User: The target is a bacterial (S)-ureidoglycine aminohydrolase cupin domain-containing protein.

Target sequence: METILFKKQGEAHFTKEFDGKTTSDRIILPEPDGCRVKVTMFRPKVGFHALDIAYTCDETVHMVSGEIRIHLPDGTDVDLERGDTYLAPAGAVYGLTALANSEVFCVFSQAGDGPLPDDT

Starting nanobody, numbered sequentially like the target: EVQLVESGGGLVQAGGSLRLSCAASGRTDDIATLGWFRQAPGKERTFVARIIVGGGYTYYADSVKGRFTISRDNAKNTVYLQMNSLKPEDTAIYYCAAKLMNNIPSEYDYWGQGTQVTVSS

In silico complex, binder last:
């Protein structure tokens, strides 16, 4: 029988920390939850900056709060705020700067015959 | 693991040219970025150029812009650095580096052992 998976606030598997202040809650993971997606809440603090980010899966991102800047490889910047959504296809490369403390909802899904999302 | 092997270094007069090659082997399917760095005697290693594997976008340090060209072979496992109009200050050990996907840190994951470039006046 197929079972609906529920994750209430505070029920993430664990929280990953970056640079002592930015965090990512691992809410749903393929292996422990028996599914094919990874779901995280990413919380960058203002000033967080990373370049050349790319994933082997498709990444769908929805802005819950705050403001981020996406740096595209062609030099174009795109600013996103509450309510905005983007999809980074597998292999797409981008940079990210947090312009404010933000909450960013991320879903990673298998792209074609590629690997399932892992917890990295 | 990824292994990176540089070649093509040597001695050249100022104003001359060299082409460096970097062959990547091992677990190469997840490479996001390939880059060249250099280290002059007694100095810290500095960025020279990088190429984004998906889409082929390129980036250069200001000191080499217009003189150096980074490129990647269609077979996808070899990256090149064409160095033109060489100056004595380009003298350094040149290193190839690779950054993998699924990694947020800005640092490169794998490094080659380097190839010496010496530019005489």
């Amino acid at each position: 029988m197929e079972t609906i998976l529920f994750k209430k606030q505070g029920e993430a598997h664990f929280t990953k920390e970056f640079d002592g202040k930015t965090t990512s809650d691992r809410i749903i993971l393929p292996e422990p939850d028996g599914c094919r997606v990874k779901v995280t809440m990413f919380r960058p603090k203002v000033g967080f900056h990373a370049l050349d980010i790319a994933y082997t899966c498709d990444e769908t991102v929805h802005m819950v709060s705050g403001e981020i800047r996406i740096h595209l490889p062609d030099g174009t910047d795109v600013d996103l705020e509450r309510g905005d959504t983007y999809l980074a296809p597998a292999g797409a490369v981008y940079g990210l700067t947090a312009l404010a403390n933000s909450e960013v909802f991320c879903v990673f899904s298998q792209a074609g015959d590629g690997p399932l999302p892992d917890d990295t | 693991e990824v292994q990176l092997v540089e070649s093509g270094g040597g001695l050249v007069q100022a104003g001359g040219s060299l082409r460096l090659s970097c062959a990547a082997s091992g677990r190469t399917d997840d490479i996001a970025t390939l880059g060249w760095f250099r280290q002059a005697p007694g100095k810290e290693r500095t960025f020279v150029a990088r190429i984004i594997v998906g889409g082929g976008y390129t980036y250069y340090a200001d000191s080499v812009k217009g003189r150096f060209t980074i490129s990647r072979d269609n077979a996808k496992n070899t990256v090149y650095l064409q160095m033109n109009s060489l100056k004595p200050e380009d003298t350094a050990i040149y290193y190839c580096a690779a950054k993998l996907m699924n990694n947020i840190p800005s640092e490169y994951d794998y490094w080659g052992q380097g190839t010496q470039v010496t530019v005489s006046s």

All structures and binding outcomes here come from computational prediction, not measurement.

What do M101L and N102G do in the nanobody's CDR3?

Reply: Together they are predicted to destabilize the complex severely. In the starting design, M101 rests against target A54, Y55, T56 and G91, while N102 hydrogen-bonds to A54, T56 and T120. The variant has no reliable pose. Glycine cannot make side-chain hydrogen bonds and loosens a loop, which may contribute, but the two effects cannot be separated.

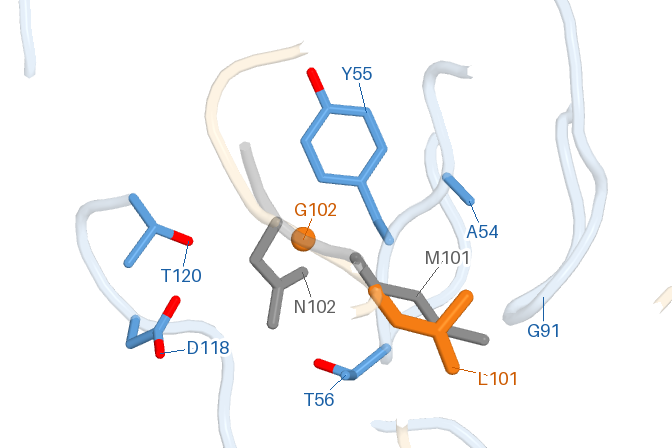
M101L and N102G near target A54, Y55, T56 and G91, with old side chains gray, new ones orange and target residues blue. In every panel, a dashed line is a polar contact in that particular model; only those that persist from model to model count as bonds in the text.

User: What about Y57R in CDR2 with I104L in CDR3?

Reply: This pair is expected to reduce affinity. Binder Y57 originally lies against target P73 and D74, and I104 against target F18 and F48. Arginine gives up a flat ring that suits proline, and leucine shifts a branch point, but without a dependable pose the cause is uncertain.

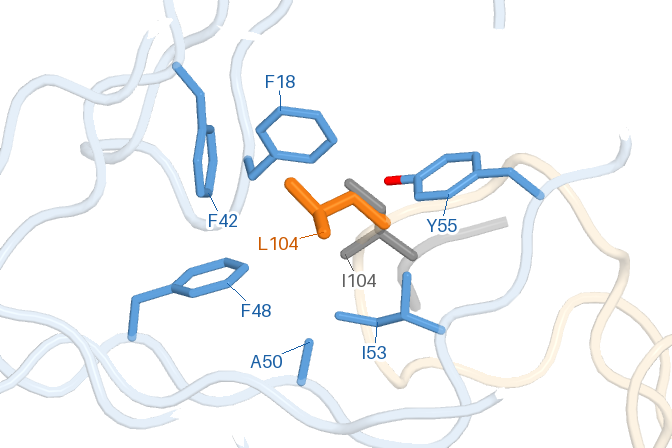
I104L beside target F18 and F48.

User: And I104P with S106N, both in CDR3?

Reply: These are predicted to stabilize the complex, making this the best design so far. Proline gives up isoleucine's steady contact with target F18 and F48. However, where serine only grazed the target, N106 hydrogen-bonds to the backbone of H49 and L51 and touches A50. Binder N102 and P105 also pick up target P117 and A50, respectively. The amide's longer reach may help, as may a stiffer loop.

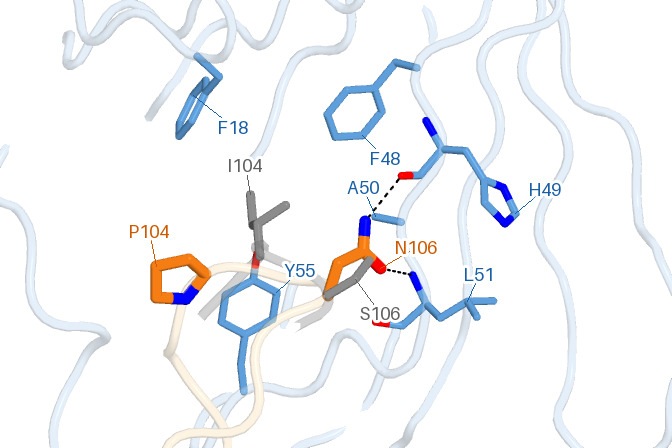
S106N and I104P near target F18, F48, H49, A50 and L51.

User: Keeping those, what happens with A32V and T33S in CDR1?

Reply: Affinity is expected to be enhanced, and both carry forward. Alanine scarcely reached target A54 and V93, whereas the larger valine packs against both and against D52, plausibly filling spare room. Serine keeps threonine's hydrogen bond to target D52. Elsewhere, binder K99 gains a bond to the target's L51 backbone, while N106 loses its contacts with H49 and A50.

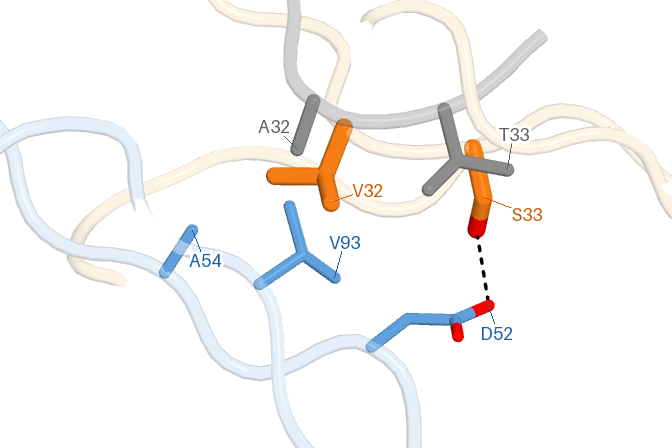
A32V and T33S beside target D52, A54 and V93.

User: How does a design with S33G and Y57S fare?

Reply: A large reduction in affinity is expected against the best design so far, and no trustworthy pose emerges. The substitutions remove both the hydroxyl that bonds to target D52 and the ring that covers target P73 and D74. Either loss could matter.

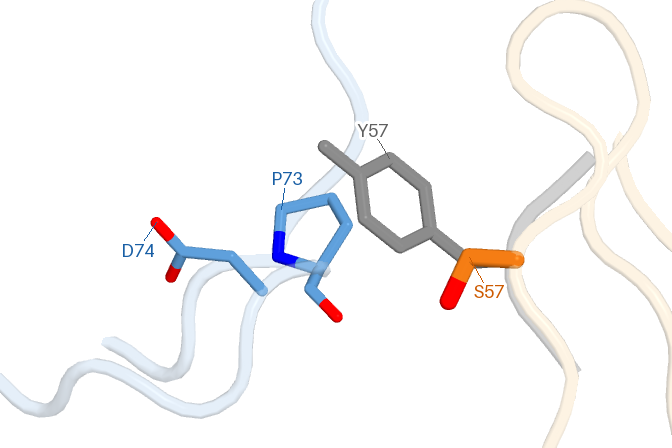
Y57S near target P73 and D74, with the variant laid onto the earlier design's pose.

User: What about G54S in CDR2 and P105T in CDR3?

Reply: They are predicted to stabilize the complex greatly, giving a new best design so far. Binder position 54 has no stable target contact before or after. P105 touched target F18, F48 and I53, while threonine keeps only F18. Meanwhile, binder N106 leaves target F48 to contact A50 and bond to the L51 backbone, and binder I52 gains target D52. Removing proline may let the loop settle differently, though the contacts do not explain so large a gain.

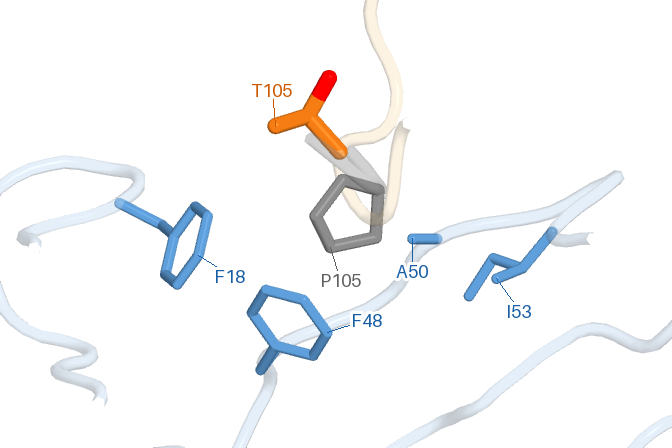
P105T near target F18, F48, A50 and I53.

User: On that background, what do S33G and Y59S do?

Reply: They are expected to reduce affinity sharply. Binder S33 hydrogen-bonded to target D52, and Y59 in CDR2 to the backbone of target P73. Neither replacement keeps a steady contact, presumably because glycine has no hydroxyl and serine cannot reach as far as tyrosine.

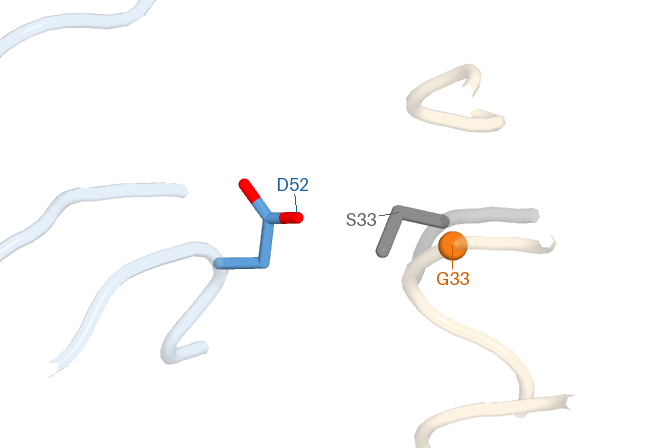
S33G beside target D52.

User: And Y59L with K99R in CDR3?

Reply: The complex is predicted to be destabilized. Leucine loses the bond to target P73 and only brushes L51. Arginine keeps lysine's bond to the target's L51 backbone and adds one to that of D52, but binder N106 loses its own bond to L51. A new hydrogen bond does not guarantee a net gain.

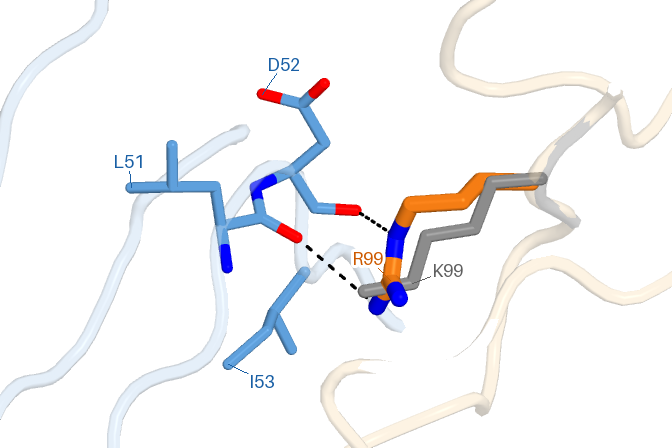
K99R beside target L51, D52 and I53.

User: What comes of Y57E with T105P?

Reply: Strong destabilization of the complex is predicted. Glutamate still touches target P73 but loses D74, whose negative charge may repel it. The restored proline regains target F48 and I53, yet binder N106 moves back to F48, losing A50 and the L51 bond, and binder I52 loses P73. This fits the idea that proline at 105 holds N106 in a less useful position, although Y57E could account for the drop.

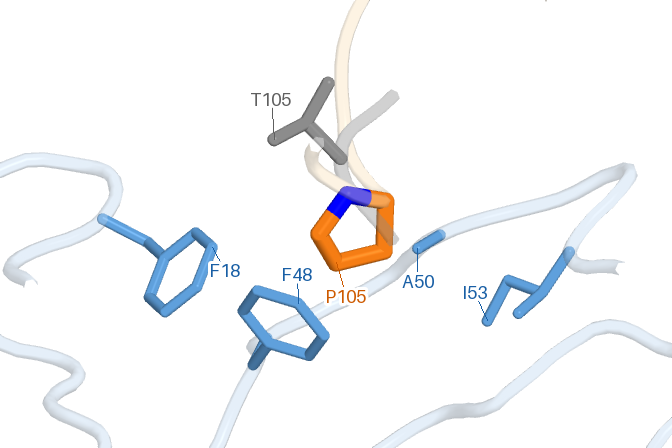
T105P near target F18, F48, A50 and I53.

User: How about I52L in CDR2 with N106W?

Reply: Expected affinity is essentially unchanged, so the best design so far stands. Leucine touches the same target residues as isoleucine: D52, P73 and V93. Tryptophan trades asparagine's A50 contact and L51 bond for packing against target D19 and F48. That new surface may compensate, so the L51 bond appears replaceable.

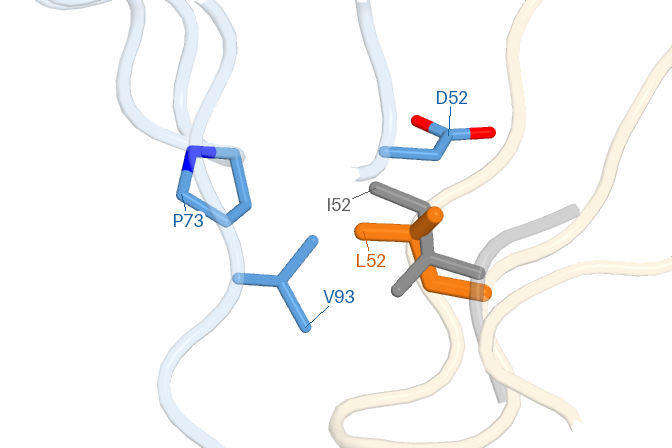
I52L beside target D52, P73 and V93.

User: What is the effect of R50Y and Y59L, both in CDR2?

Reply: Affinity is expected to fall steeply. Binder R50 formed a salt bridge with target D52; tyrosine still hydrogen-bonds there but carries no charge. L59 again loses the bond to target P73. The drop exceeds that of the earlier Y59L design, suggesting that the salt bridge matters, though that design also carried K99R.

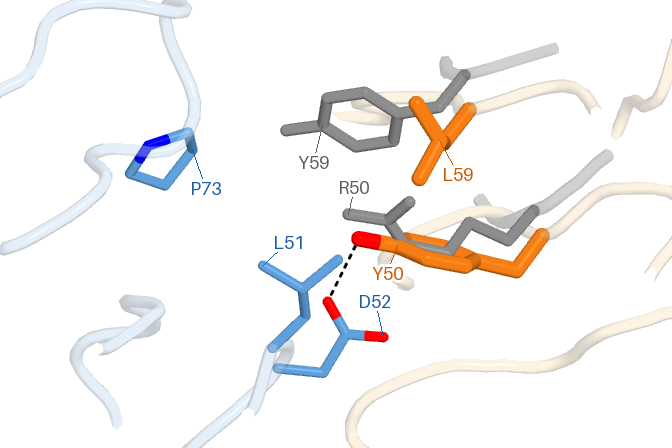
R50Y and Y59L near target L51, D52 and P73.

User: And Y57H with N102F?

Reply: This design is predicted to destabilize the complex markedly. Histidine keeps tyrosine's contacts with target P73 and D74 and adds a bond to the P73 backbone. Phenylalanine keeps the backbone bond to target A54 and lies against Y55, T56 and D118, but cannot make asparagine's hydrogen bonds to T56. Covering those polar groups with a nonpolar ring is a plausible cost.

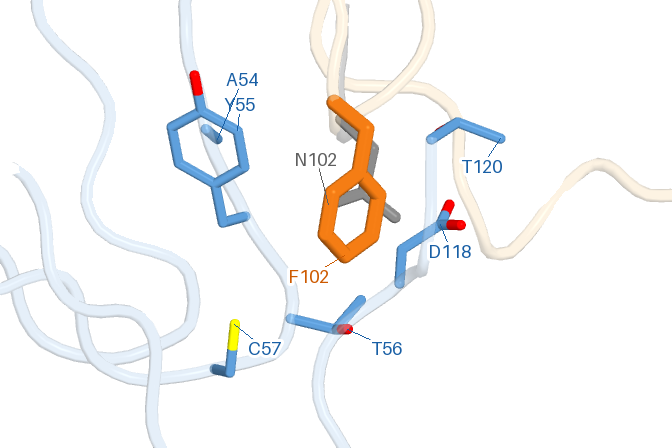
N102F near target A54, Y55, T56 and D118.

User: What do I52P and the CDR3 substitution N103Q do?

Reply: They are expected to reduce affinity substantially. Binder I52 packed against target D52, P73 and V93, whereas proline hardly reaches D52, and binder Y59 also loses its bond to P73. Position 103 only skims the target with either amide, so lost packing or a distorted CDR2 is the likelier cause.

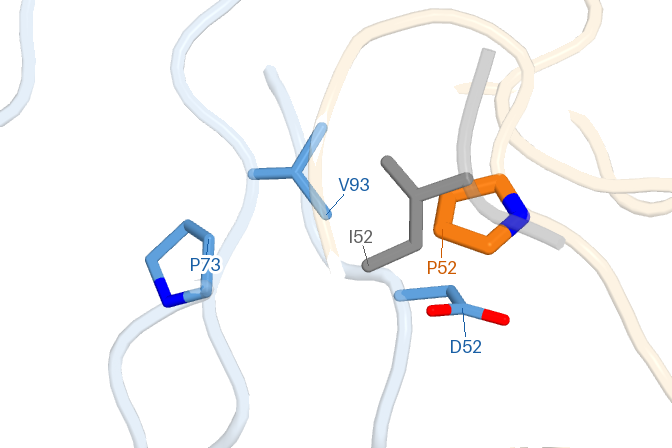
I52P near target D52, P73 and V93.

User: How does V32T with N102M compare?

Reply: It is predicted to destabilize the complex. Threonine resembles valine in shape but is more polar, and it keeps target D52 and V93 while losing A54. Methionine, like phenylalanine, retains the backbone bond to A54 and touches Y55, T56 and D118, but forfeits the hydrogen bonds to T56.

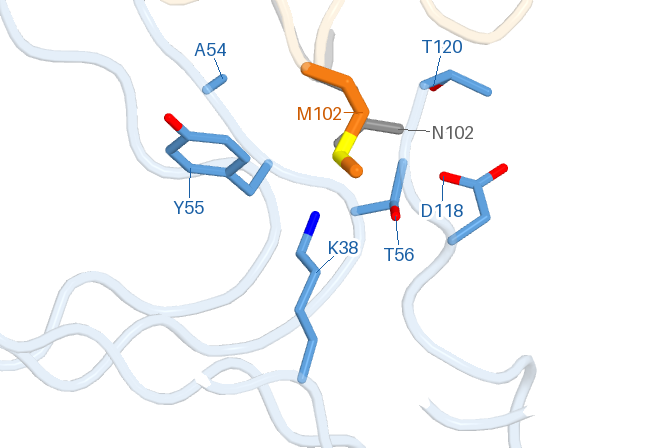
N102M near target A54, Y55, T56 and D118.

User: What about S33T with N106D?

Reply: No appreciable change in affinity is expected, and neither is adopted. Threonine bonds to target D52 just as serine does. Aspartate preserves asparagine's A50 contact and L51 backbone bond, and also touches target H49. Both substitutions conserve the main interactions, which probably explains the tie.

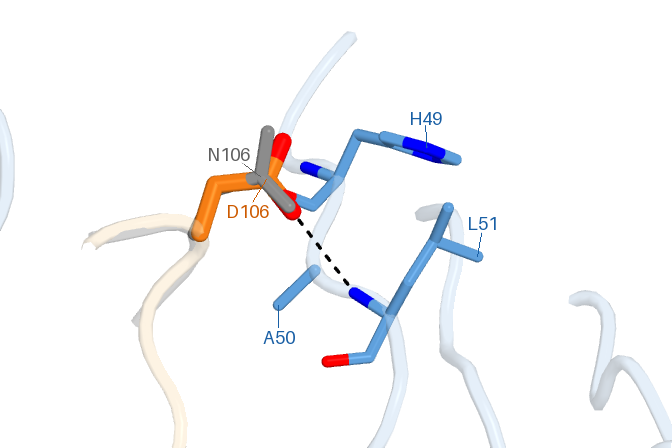
N106D beside target H49, A50 and L51.

User: And S33K with P104V?

Reply: The prediction is a heavily destabilized complex with no well-defined pose. Binder S33 bonded to target D52, and P104 now rested on target F18. Lysine might seem a good partner for aspartate, but binder R50 and K99 already sit there, so it may add crowding and excess charge. Valine could also loosen CDR3.

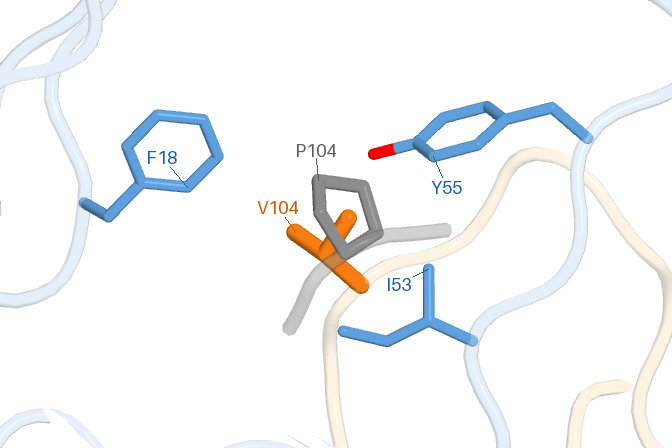
P104V near target F18, I53 and Y55.

User: What happens with Y57L and N102S?

Reply: These are expected to reduce affinity. Leucine holds target P73 but not D74, and binder I52 loses its P73 contact. Serine keeps the backbone bond to target A54 and the contact with Y55, but no longer bonds to T56. It is polar, yet apparently too short.

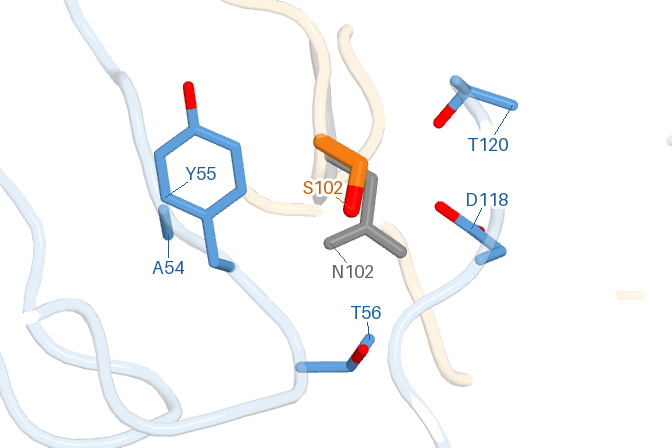
N102S near target A54, Y55 and T56.

User: Which design is best overall, and what does this target want from a binder?

Reply: The best carries A32V, T33S, G54S, I104P, P105T and S106N. It has a confidently modelled interface and is expected to enhance affinity greatly over the start.

Final sequence: EVQLVESGGGLVQAGGSLRLSCAASGRTDDIVSLGWFRQAPGKERTFVARIIVSGGYTYYADSVKGRFTISRDNAKNTVYLQMNSLKPEDTAIYYCAAKLMNNPTNEYDYWGQGTQVTVSS

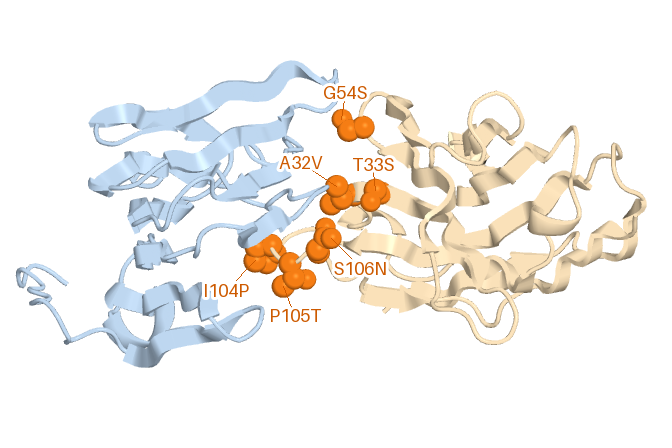
The whole final complex, with the target pale blue, the binder pale orange and side chains that differ from the start as orange spheres.

Because substitutions came in pairs, single-position preferences are inferences. The predictions favor a binder built around the target loop from L51 to T56. Target D52 is met by a positive charge from binder R50 and a small hydroxyl side chain, serine or threonine, at 33, while binder K99 bonds to the L51 backbone. Binder N102 pairs its backbone with target A54, and its amide makes bonds to T56 that phenylalanine, methionine and serine do not. Binder M101 packs alongside.

Around that polar center, the predictions favor valine at binder 32 and isoleucine or leucine at 52, against target V93. Tyrosines at 57 and 59 respectively cover target P73 and bond to its backbone. Binder P104 and T105 rest on target F18, while position 106 is tolerant, accepting asparagine, aspartate or tryptophan.

They argue against glycine or lysine at binder 33, proline at 52 or 105, losing the charge at 50, and replacing N102 or either tyrosine, even when the replacement adds contacts.